# A nanobody against bacterial Hsp90

The target is the bacterial molecular chaperone Hsp90, possibly just one domain of it.

Target sequence: MDTKLLVEKTRELMASQTCCAEAKEAAQRFLDAVGTAAEKEETEKYLAELEEDIVTVDGLISFARSDAGKAHFGEETAAGIAAHGEEIKAAGAKYCDCPACAIVAEILGK

Starting nanobody, numbered sequentially rather than by an antibody scheme: QVQLVESGGGLVQAGGSLRLSCAASGSTEDIIYYGWYRQAPGKQRELVAAILGLFAARYADSVKGRFTLSRDNAKNTVYLQMNSLKPEDTAVYYCNVYEEGDYWGQGTQVTVSS

This is the structural model for those sequences.
């Protein structure tokens, strides 16, 4: 992905209401570093943060079925999330299909 | 296997601040969830704040605007910044992590005096 397209997708990610603050902070540091001597280092840190944060469909299903996931979402919502995860997994998805995760998967070439 | 070490609890006057830390060690590569829970005497344990992967942090209504959860992936550590503390915040605070199973810290006491 070239730098111009990466900047565009990064701004879309930062506009996401569901994206965590840590990913947005790394994204902002990347945007501030474009065209400077720090660009390469901040790009590597940014992509590393995204790789650590992206949620796999297997991870989402496993969490949604766990005691922690039921406590976090509530039992009914957690069951719905697990069922949706199974549907998209059966259709070939490897990552959560929420808007933020979809943008991150595109950035990471997944 | 994940081991959790909590710190930062203590006694503070109402209106004060504390920062709780939870450092994870062991098999930490696949941690997707960090949560803070609290339990006051005679009450059920309740969710305070949590973060799941890329998703924005979630907060209990009673702490929104006063508590901030943050994550440092390089240190495998999550923090809970607690501002404008009230006596009602008095509880044992537990760190919770999910990595193929649930892991819990030992708990750290937070006491807010009026």
């Amino acid at each position: 992905m070239d730098t111009k397209l990466l900047v565009e997708k990064t701004r879309e990610l930062m506009a996401s209401q569901t994206c965590c603050a840590e990913a947005k902070e790394a994204a902002q540091r990347f945007l501030d570093a474009v065209g400077t001597a720090a660009e390469k280092e901040e790009t590597e840190k940014y992509l590393a943060e995204l790789e650590e944060d992206i949620v796999t469909v297997d991870g989402l299903i496993s969490f949604a079925r766990s005691d922690a996931g039921k406590a976090h979402f509530g039992e009914e919502t957690a069951a719905g999330i697990a069922a949706h995860g199974e549907e998209i997994k059966a259709a070939g998805a490897k990552y959560c299909d929420c808007p933020a995760c979809a943008i991150v998967a595109e950035i990471l070439g997944k | 296997q994940v081991q959790l070490v909590e710190s930062g609890g203590g006694l503070v006057q109402a209106g004060g601040s504390l920062r709780l830390s939870c450092a994870a060690s062991g098999s930490t590569e696949d941690i997707i969830y960090y949560g803070w829970y609290r339990q006051a005497p005679g009450k059920q344990r309740e969710l305070v704040a949590a973060i799941l992967g890329l998703f924005a942090a979630r907060y209990a209504d009673s702490v929104k605007g006063r508590f901030t959860l943050s994550r440092d992936n390089a240190k495998n550590t999550v923090y809970l910044q607690m501002n404008s503390l009230k006596p009602e915040d008095t509880a044992v605070y537990y760190c919770n992590v999910y990595e193929e199973g649930d892991y819990w810290g030992q708990g750290t006491q937070v006491t807010v005096s009026s």

All structures and outcomes here are computed predictions, and no affinity has been measured.

## The face around the target's Phe63 and His72

Binder Tyr33, in CDR1, lies against target Phe63, Ala68 and His72. Does changing Tyr33 to Phe leave the target more firmly bound in the prediction?

No, less firmly. Phe keeps the two target rings but loses Ala68, and binder Arg71 loses its salt bridge to target Glu49. Without the hydroxyl, the side chain probably covers too little of this surface.

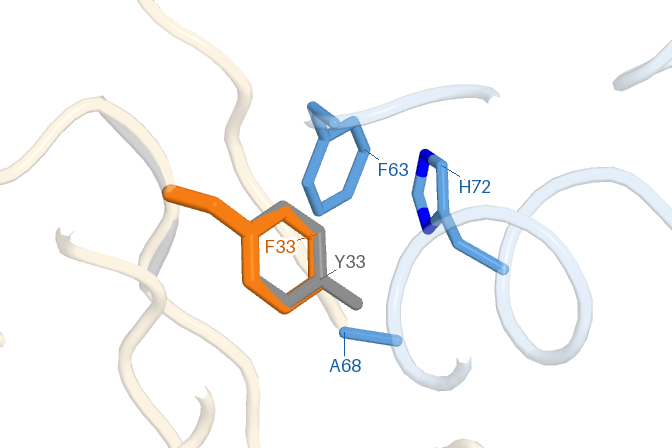
Tyr33 to Phe beside target Phe63, Ala68 and His72, with the old side chain gray, the new one orange and target residues blue. These views use one predicted model apiece and draw its polar contacts as dashes; the text follows the consensus of the predictions, so the two can differ.

Binder Ala50, in CDR2, only grazes target His72. What does Ala50 to Met do to predicted affinity?

It reduces it sharply. No reliable binding pose emerges, so there are no new contacts to read. There may be too little room for a long side chain.

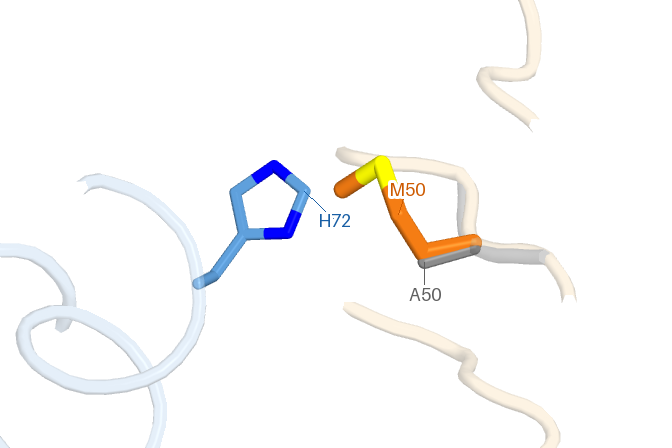
Ala50 to Met near target His72.

Binder Tyr33 meets target Phe63, Ala68 and His72, while Tyr98 in CDR3 rests on target Ser62, Phe63 and Ser66 and hydrogen-bonds to Ser62. Would you expect Tyr33 to Trp, together with Tyr98 to Phe, to loosen the binder's hold?

No, the predicted hold tightens, and this variant becomes the parent sequence. Trp keeps Tyr33's partners and adds a hydrogen bond to His72, while Phe98 retains its packing without the bonds to Ser62. Binder Leu47 also reaches target Ala71, and binder Phe55 reaches target Cys101. The larger indole ring may fit better, but this variant cannot separate the two substitutions.

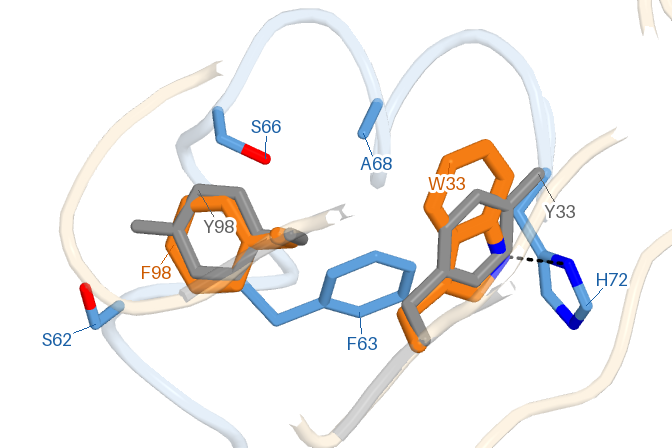
Tyr33 to Trp and Tyr98 to Phe with target Ser62, Phe63, Ser66, Ala68 and His72.

Binder Asp102, in CDR3, sits near target Asp67. What consequence would you predict for target engagement from Asp102 to Gly?

Probably stronger engagement, and the substitution joins the parent sequence. Gly makes no lasting contact with the target, so the likely benefit is relief of repulsion between two negative charges.

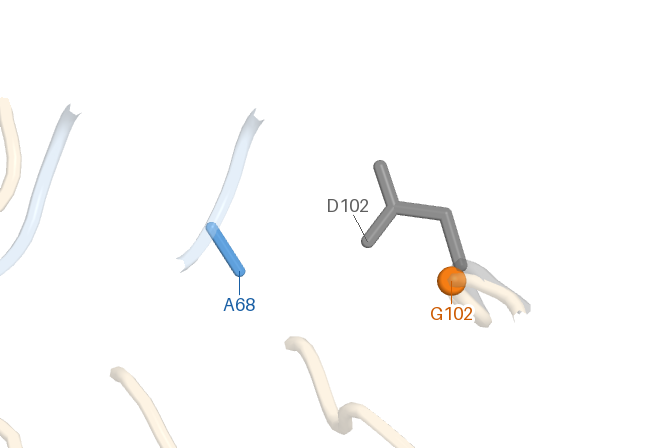
Asp102 to Gly near target Ala68.

Binder Trp33 covers target Phe63, Ala68 and His72 and hydrogen-bonds to the histidine. Would Trp33 to Phe be a gain or a loss for predicted binding?

A large loss. Phe gives up Ala68 and the hydrogen bond. Binder Leu47 leaves target Ala71 and binder Phe55 leaves target Val55, although binder Ala56 now presses on target Thr18. Trp's breadth and its ring NH both appear useful.

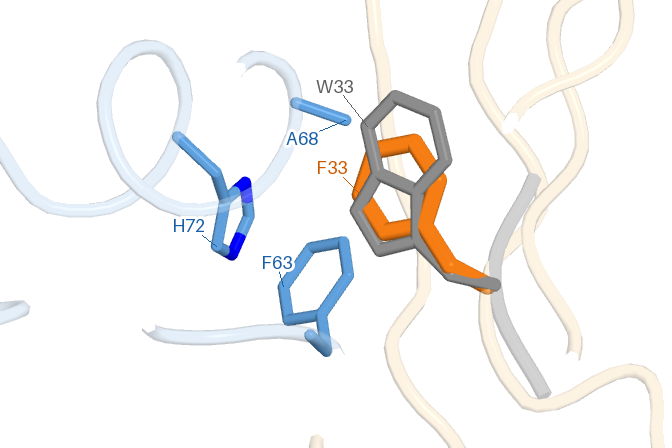
Trp33 to Phe beside target Phe63, Ala68 and His72.

## CDR2 along the target's Thr18 and cysteines

Binder Ala56 forms a backbone-to-backbone hydrogen bond with target Thr18. True or false: Ala56 to Tyr makes the nanobody a weaker predicted binder?

True, much weaker, and the model finds no convincing pose. With the two backbones so close, an aromatic ring probably has nowhere to go.

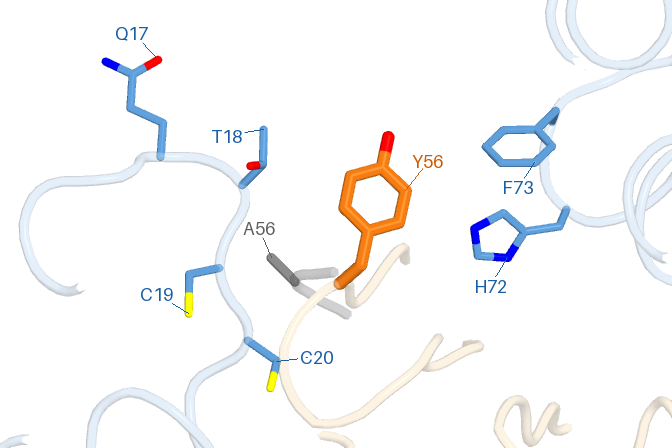
Ala56 to Tyr, laid onto the parent's pose, with target Gln17, Thr18, Cys19, Cys20, His72 and Phe73.

At that same backbone bond to target Thr18, does Ala56 to Pro give a firmer modelled grip?

No, it is about as firm, and the parent sequence keeps Ala. Pro has no backbone NH, and the hydrogen bond disappears. Its ring settles against target Thr18 and Cys19, while binder Leu54 loses Cys19. Compact packing may make up for what is lost.

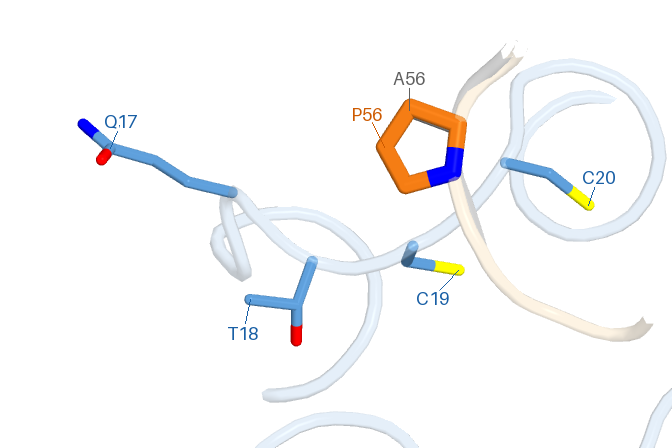
Ala56 to Pro beside target Gln17, Thr18, Cys19 and Cys20.

What does Ala56 to Trp, again at the bond to target Thr18, do to predicted affinity?

It lowers it greatly, leaving no trustworthy pose. Ala and Pro are accepted here while Tyr and Trp are not, which suggests a size limit.

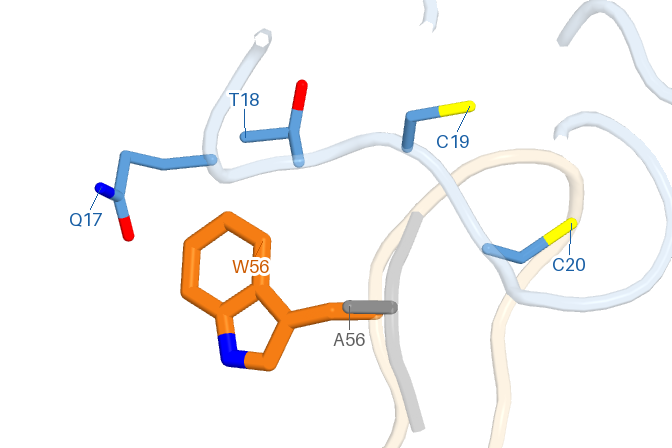
Ala56 to Trp beside target Gln17, Thr18, Cys19 and Cys20.

Binder Leu54 nestles among target Cys19, Asp53, Ala100, Cys101 and Val104, and its backbone hydrogen-bonds to those of target Cys20 and Asp53. Would you expect Leu54 to Phe to loosen the hold?

Yes, the predicted hold loosens greatly. Phe preserves the backbone bonds but trades Cys19 for target Ile54, and binder Phe55 slips off target Val55. A flat, rigid ring probably fits this pocket poorly and disturbs the neighboring residue.

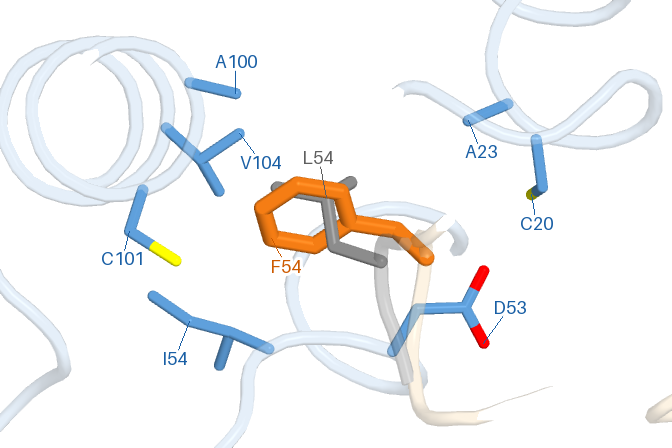
Leu54 to Phe among target Cys20, Ala23, Asp53, Ile54, Ala100, Cys101 and Val104.

## The target's Val55 and the neighboring helices

Binder Trp33 spans target Phe63, Ala68 and His72, bonding to the last, while Gly102 has no steady partner. What would you predict for engagement from Trp33 to Tyr plus Gly102 to Asp?

Probably far weaker engagement. Tyr keeps the packing but not the hydrogen bond, and binder Leu47 loses target Ala71. Asp102 touches target Ala68 and again puts a negative charge near target Asp67. Both substitutions plausibly contribute, in unknown shares.

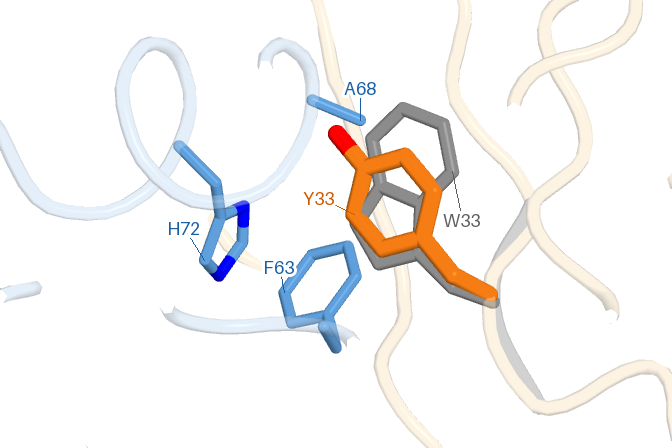
Trp33 to Tyr beside target Phe63, Ala68 and His72.

Binder Gly53, in CDR2, just brushes target Cys20, Asp53 and Val55. Would Gly53 to Gln be a gain or a loss for modelled binding?

A heavy loss. Gln lies against target Asp53 and Val55, but binder Leu54 loses target Cys19 and binder Asn73 loses target Glu52. Gly may let the loop sit closer, or bend in a way that a side chain hinders.

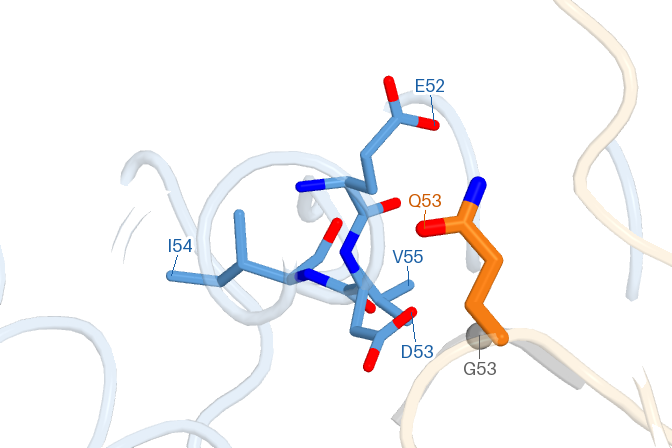
Gly53 to Gln near target Glu52, Asp53, Ile54 and Val55.

Binder Phe55, also in CDR2, rests on target Val55, Cys98 and Cys101. True or false: Phe55 to Gly weakens predicted binding?

True, and by a lot. Gly makes only glancing contact with target Thr18 and Cys20, and binder Leu54 loses target Cys19. Removing the ring probably uncovers a hydrophobic patch and makes the loop floppier.

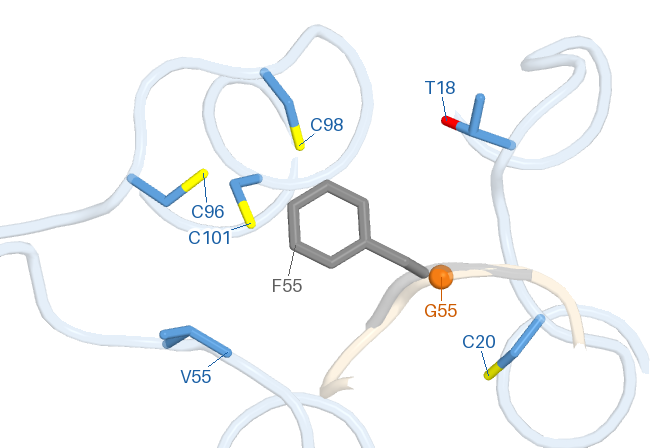
Phe55 to Gly with target Thr18, Cys20, Val55, Cys96, Cys98 and Cys101.

Binder Trp33 meets target Phe63, Ala68 and His72, and Leu52 in CDR2 meets target Phe63 and Phe73. Does Trp33 to Val with Leu52 to Phe leave the target more firmly bound in the model?

No, far less firmly. Val reaches only Phe63, while Phe52 adds target Val55 and Leu60. Binder Tyr37 gains packing and a hydrogen bond at target Ala68, and binder Asn73 bonds to target Glu52. These additions apparently cannot replace Trp, though Phe52 may carry a cost of its own.

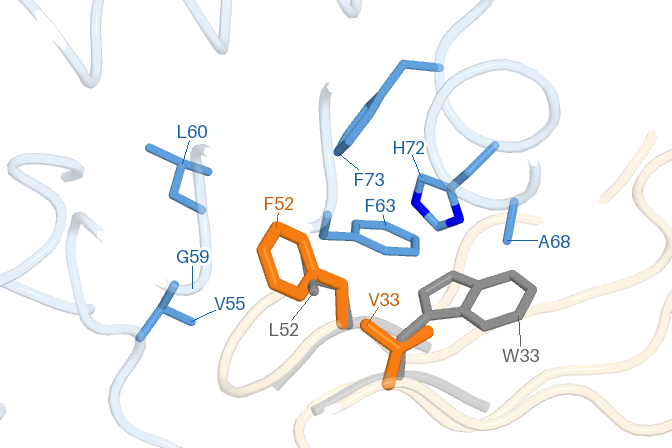
Trp33 to Val and Leu52 to Phe with target Val55, Gly59, Leu60, Phe63, Ala68, His72 and Phe73.

## CDR2 between the target's Cys20 and His72

Binder Ala50 lightly touches target His72, and Ile51 skims target Cys20 and Glu22. What does Ala50 to Gln with Ile51 to Tyr do to predicted affinity?

It cuts it severely, and no dependable pose is found. Crowding at position 50 would agree with the Met variant, but Tyr51 could also be responsible.

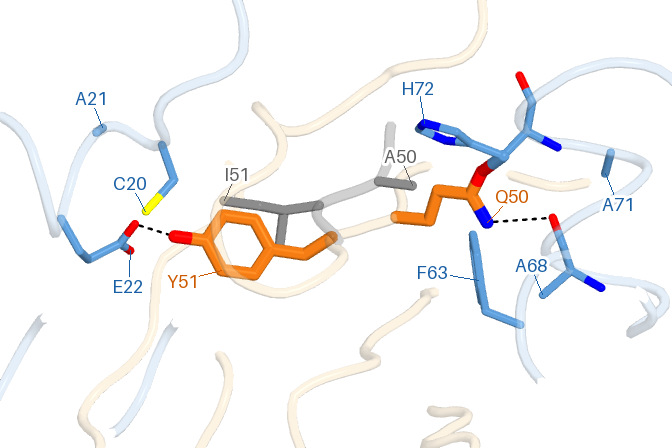
Ala50 to Gln and Ile51 to Tyr with target Cys20, Ala21, Glu22, Phe63, Ala68, Ala71 and His72.

Binder Ile51 skims target Cys20 and Glu22, while Arg58 in CDR2 leans on target His72. Would you expect Ile51 to Met with Arg58 to Lys to loosen the hold?

Yes, the predicted hold loosens. Met only grazes Glu22, while Lys stays against His72 and adds a hydrogen bond to its backbone. The contacts do not explain the decline, and neither substitution can be singled out.

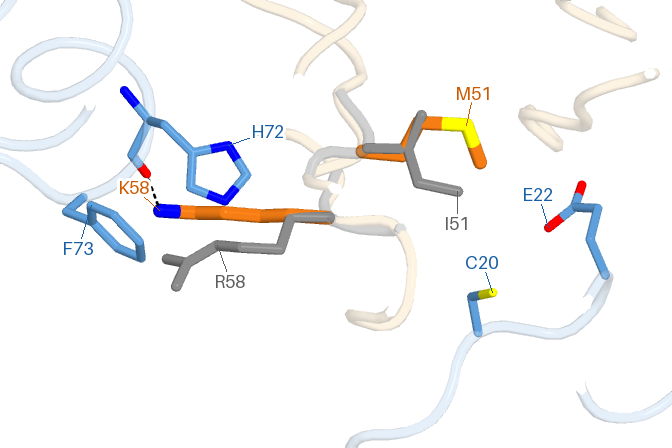
Ile51 to Met and Arg58 to Lys with target Cys20, Glu22, His72 and Phe73.

Binder Trp33 covers target Phe63, Ala68 and His72, and Leu54 fills the pocket of target Cys19, Asp53, Ala100, Cys101 and Val104. What would you predict for engagement from Trp33 to Tyr plus Leu54 to Ile?

Probably much weaker engagement. Tyr loses Ala68 and the hydrogen bond to His72, and binder Leu47 parts from target Ala71. Ile keeps the backbone bonds but misses Cys101, perhaps because it branches closer to the backbone than Leu. Either substitution could drive the drop.

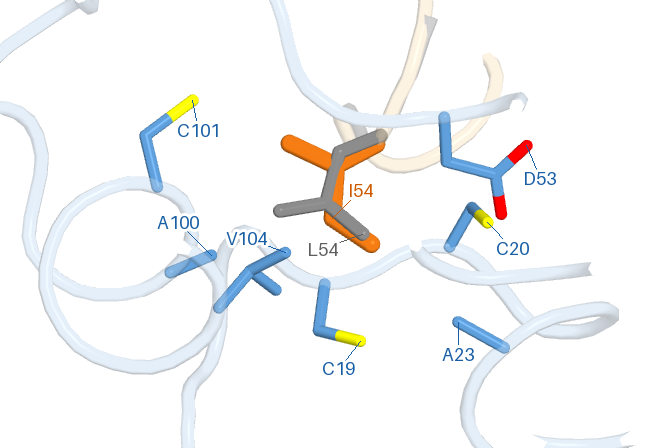
Leu54 to Ile among target Cys19, Cys20, Ala23, Asp53, Ala100, Cys101 and Val104.

Binder Gly53 brushes target Cys20, Asp53 and Val55, and Leu54 occupies its pocket with backbone bonds to target Cys20 and Asp53. Would Gly53 to Ile with Leu54 to Met be a gain or a loss for predicted binding?

A large loss. Ile presses on Asp53, while Met loses its bond to that residue and its contact with target Cys19. Binder Phe55 shifts from target Val55 to Thr18, binder Ala56 loses its bond to Thr18, and binder Asn73 leaves target Glu52. Binder Arg71 does gain a salt bridge to target Glu22. The loop seems displaced, possibly by bulk at position 53, though Met may share the blame.

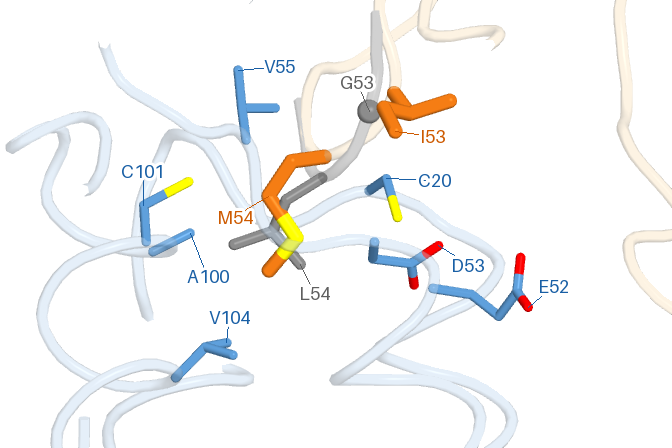
Gly53 to Ile and Leu54 to Met with target Cys20, Glu52, Asp53, Val55, Ala100, Cys101 and Val104.

Binder Arg58 lies against target His72. True or false: Arg58 to Leu makes the nanobody a weaker predicted binder?

True, far weaker, with no credible pose. The Lys variant keeps its pose, so this site may prefer a long side chain with a charged tip, although the one contact hardly explains so large an effect.

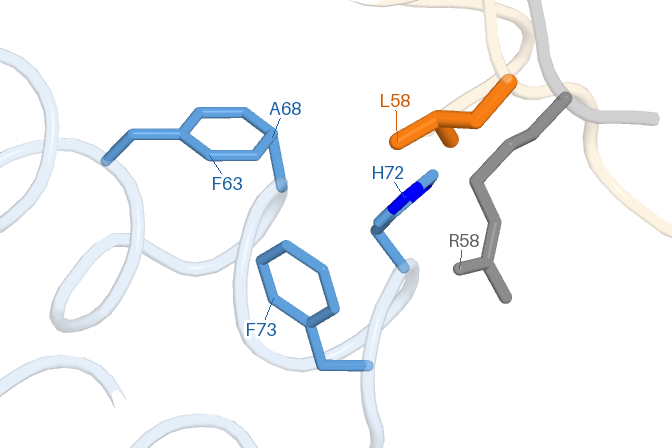
Arg58 to Leu near target Phe63, Ala68, His72 and Phe73.

Binder Leu54 reaches target Cys19, Asp53, Ala100, Cys101 and Val104, and Ala56 bonds to the backbone of target Thr18. Does Leu54 to Val with Ala56 to Pro give a firmer computed grip?

No, a less firm one. Val keeps its backbone bonds but falls short of Cys101 and Val104. Pro swaps the hydrogen bond for packing on Thr18 and Cys19, and binder Phe55 also meets Thr18. Since Pro alone changes little, an underfilled pocket at position 54 is the likelier cause.

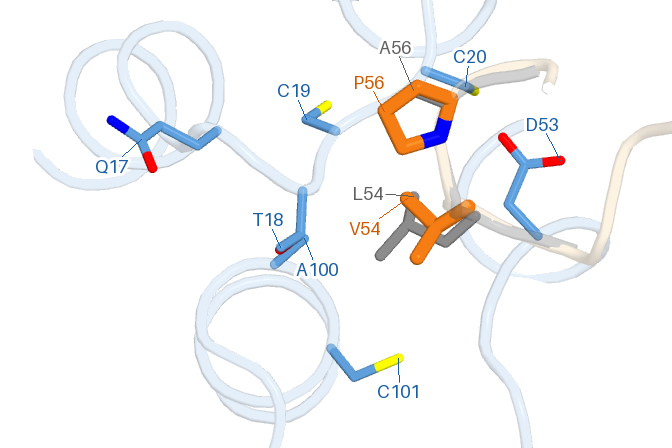
Leu54 to Val and Ala56 to Pro with target Gln17, Thr18, Cys19, Cys20, Asp53, Ala100 and Cys101.

## The whole interface

The best design carries Tyr33 to Trp, Tyr98 to Phe and Asp102 to Gly. It is predicted to bind far better than the starting nanobody, with a confidently modelled interface.

Its sequence: QVQLVESGGGLVQAGGSLRLSCAASGSTEDIIWYGWYRQAPGKQRELVAAILGLFAARYADSVKGRFTLSRDNAKNTVYLQMNSLKPEDTAVYYCNVFEEGGYWGQGTQVTVSS

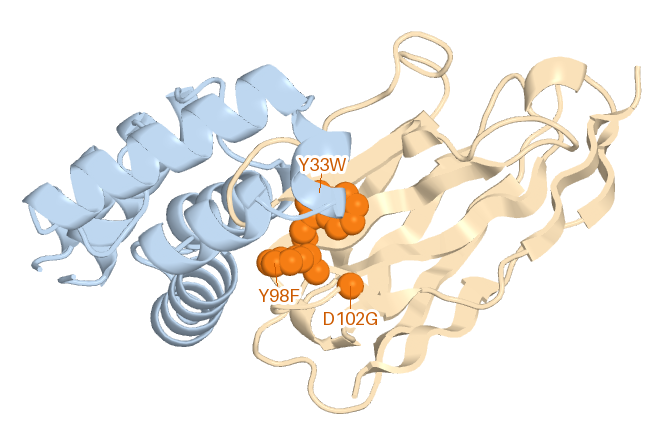
The final complex, with the target pale blue, the binder pale orange and the side chains that differ from the start as orange spheres.

Around the target's Phe63 and His72, the predictions favor a broad aromatic that can also hydrogen-bond, namely Trp at binder position 33. Binder Ile32, Leu52 and Phe98 add hydrophobic packing on Phe63, and Arg58 flanks His72. Among the target's cysteines, the predictions favor Leu54 in the pocket and the ring of Phe55 beside it, with CDR2 close enough for backbone hydrogen bonds. Framework Arg71 and Asn73, never varied, supply charged and polar partners for target Glu49 and Asp53.

The predictions also favor keeping the binder's tight spots small: Ala at 50, Gly at 53, and Ala or Pro at 56. They argue against a smaller side chain at 33, reshaping Leu54, stripping the ring from 55, Leu at 58, and a negative charge at 102, beside the target's Asp67.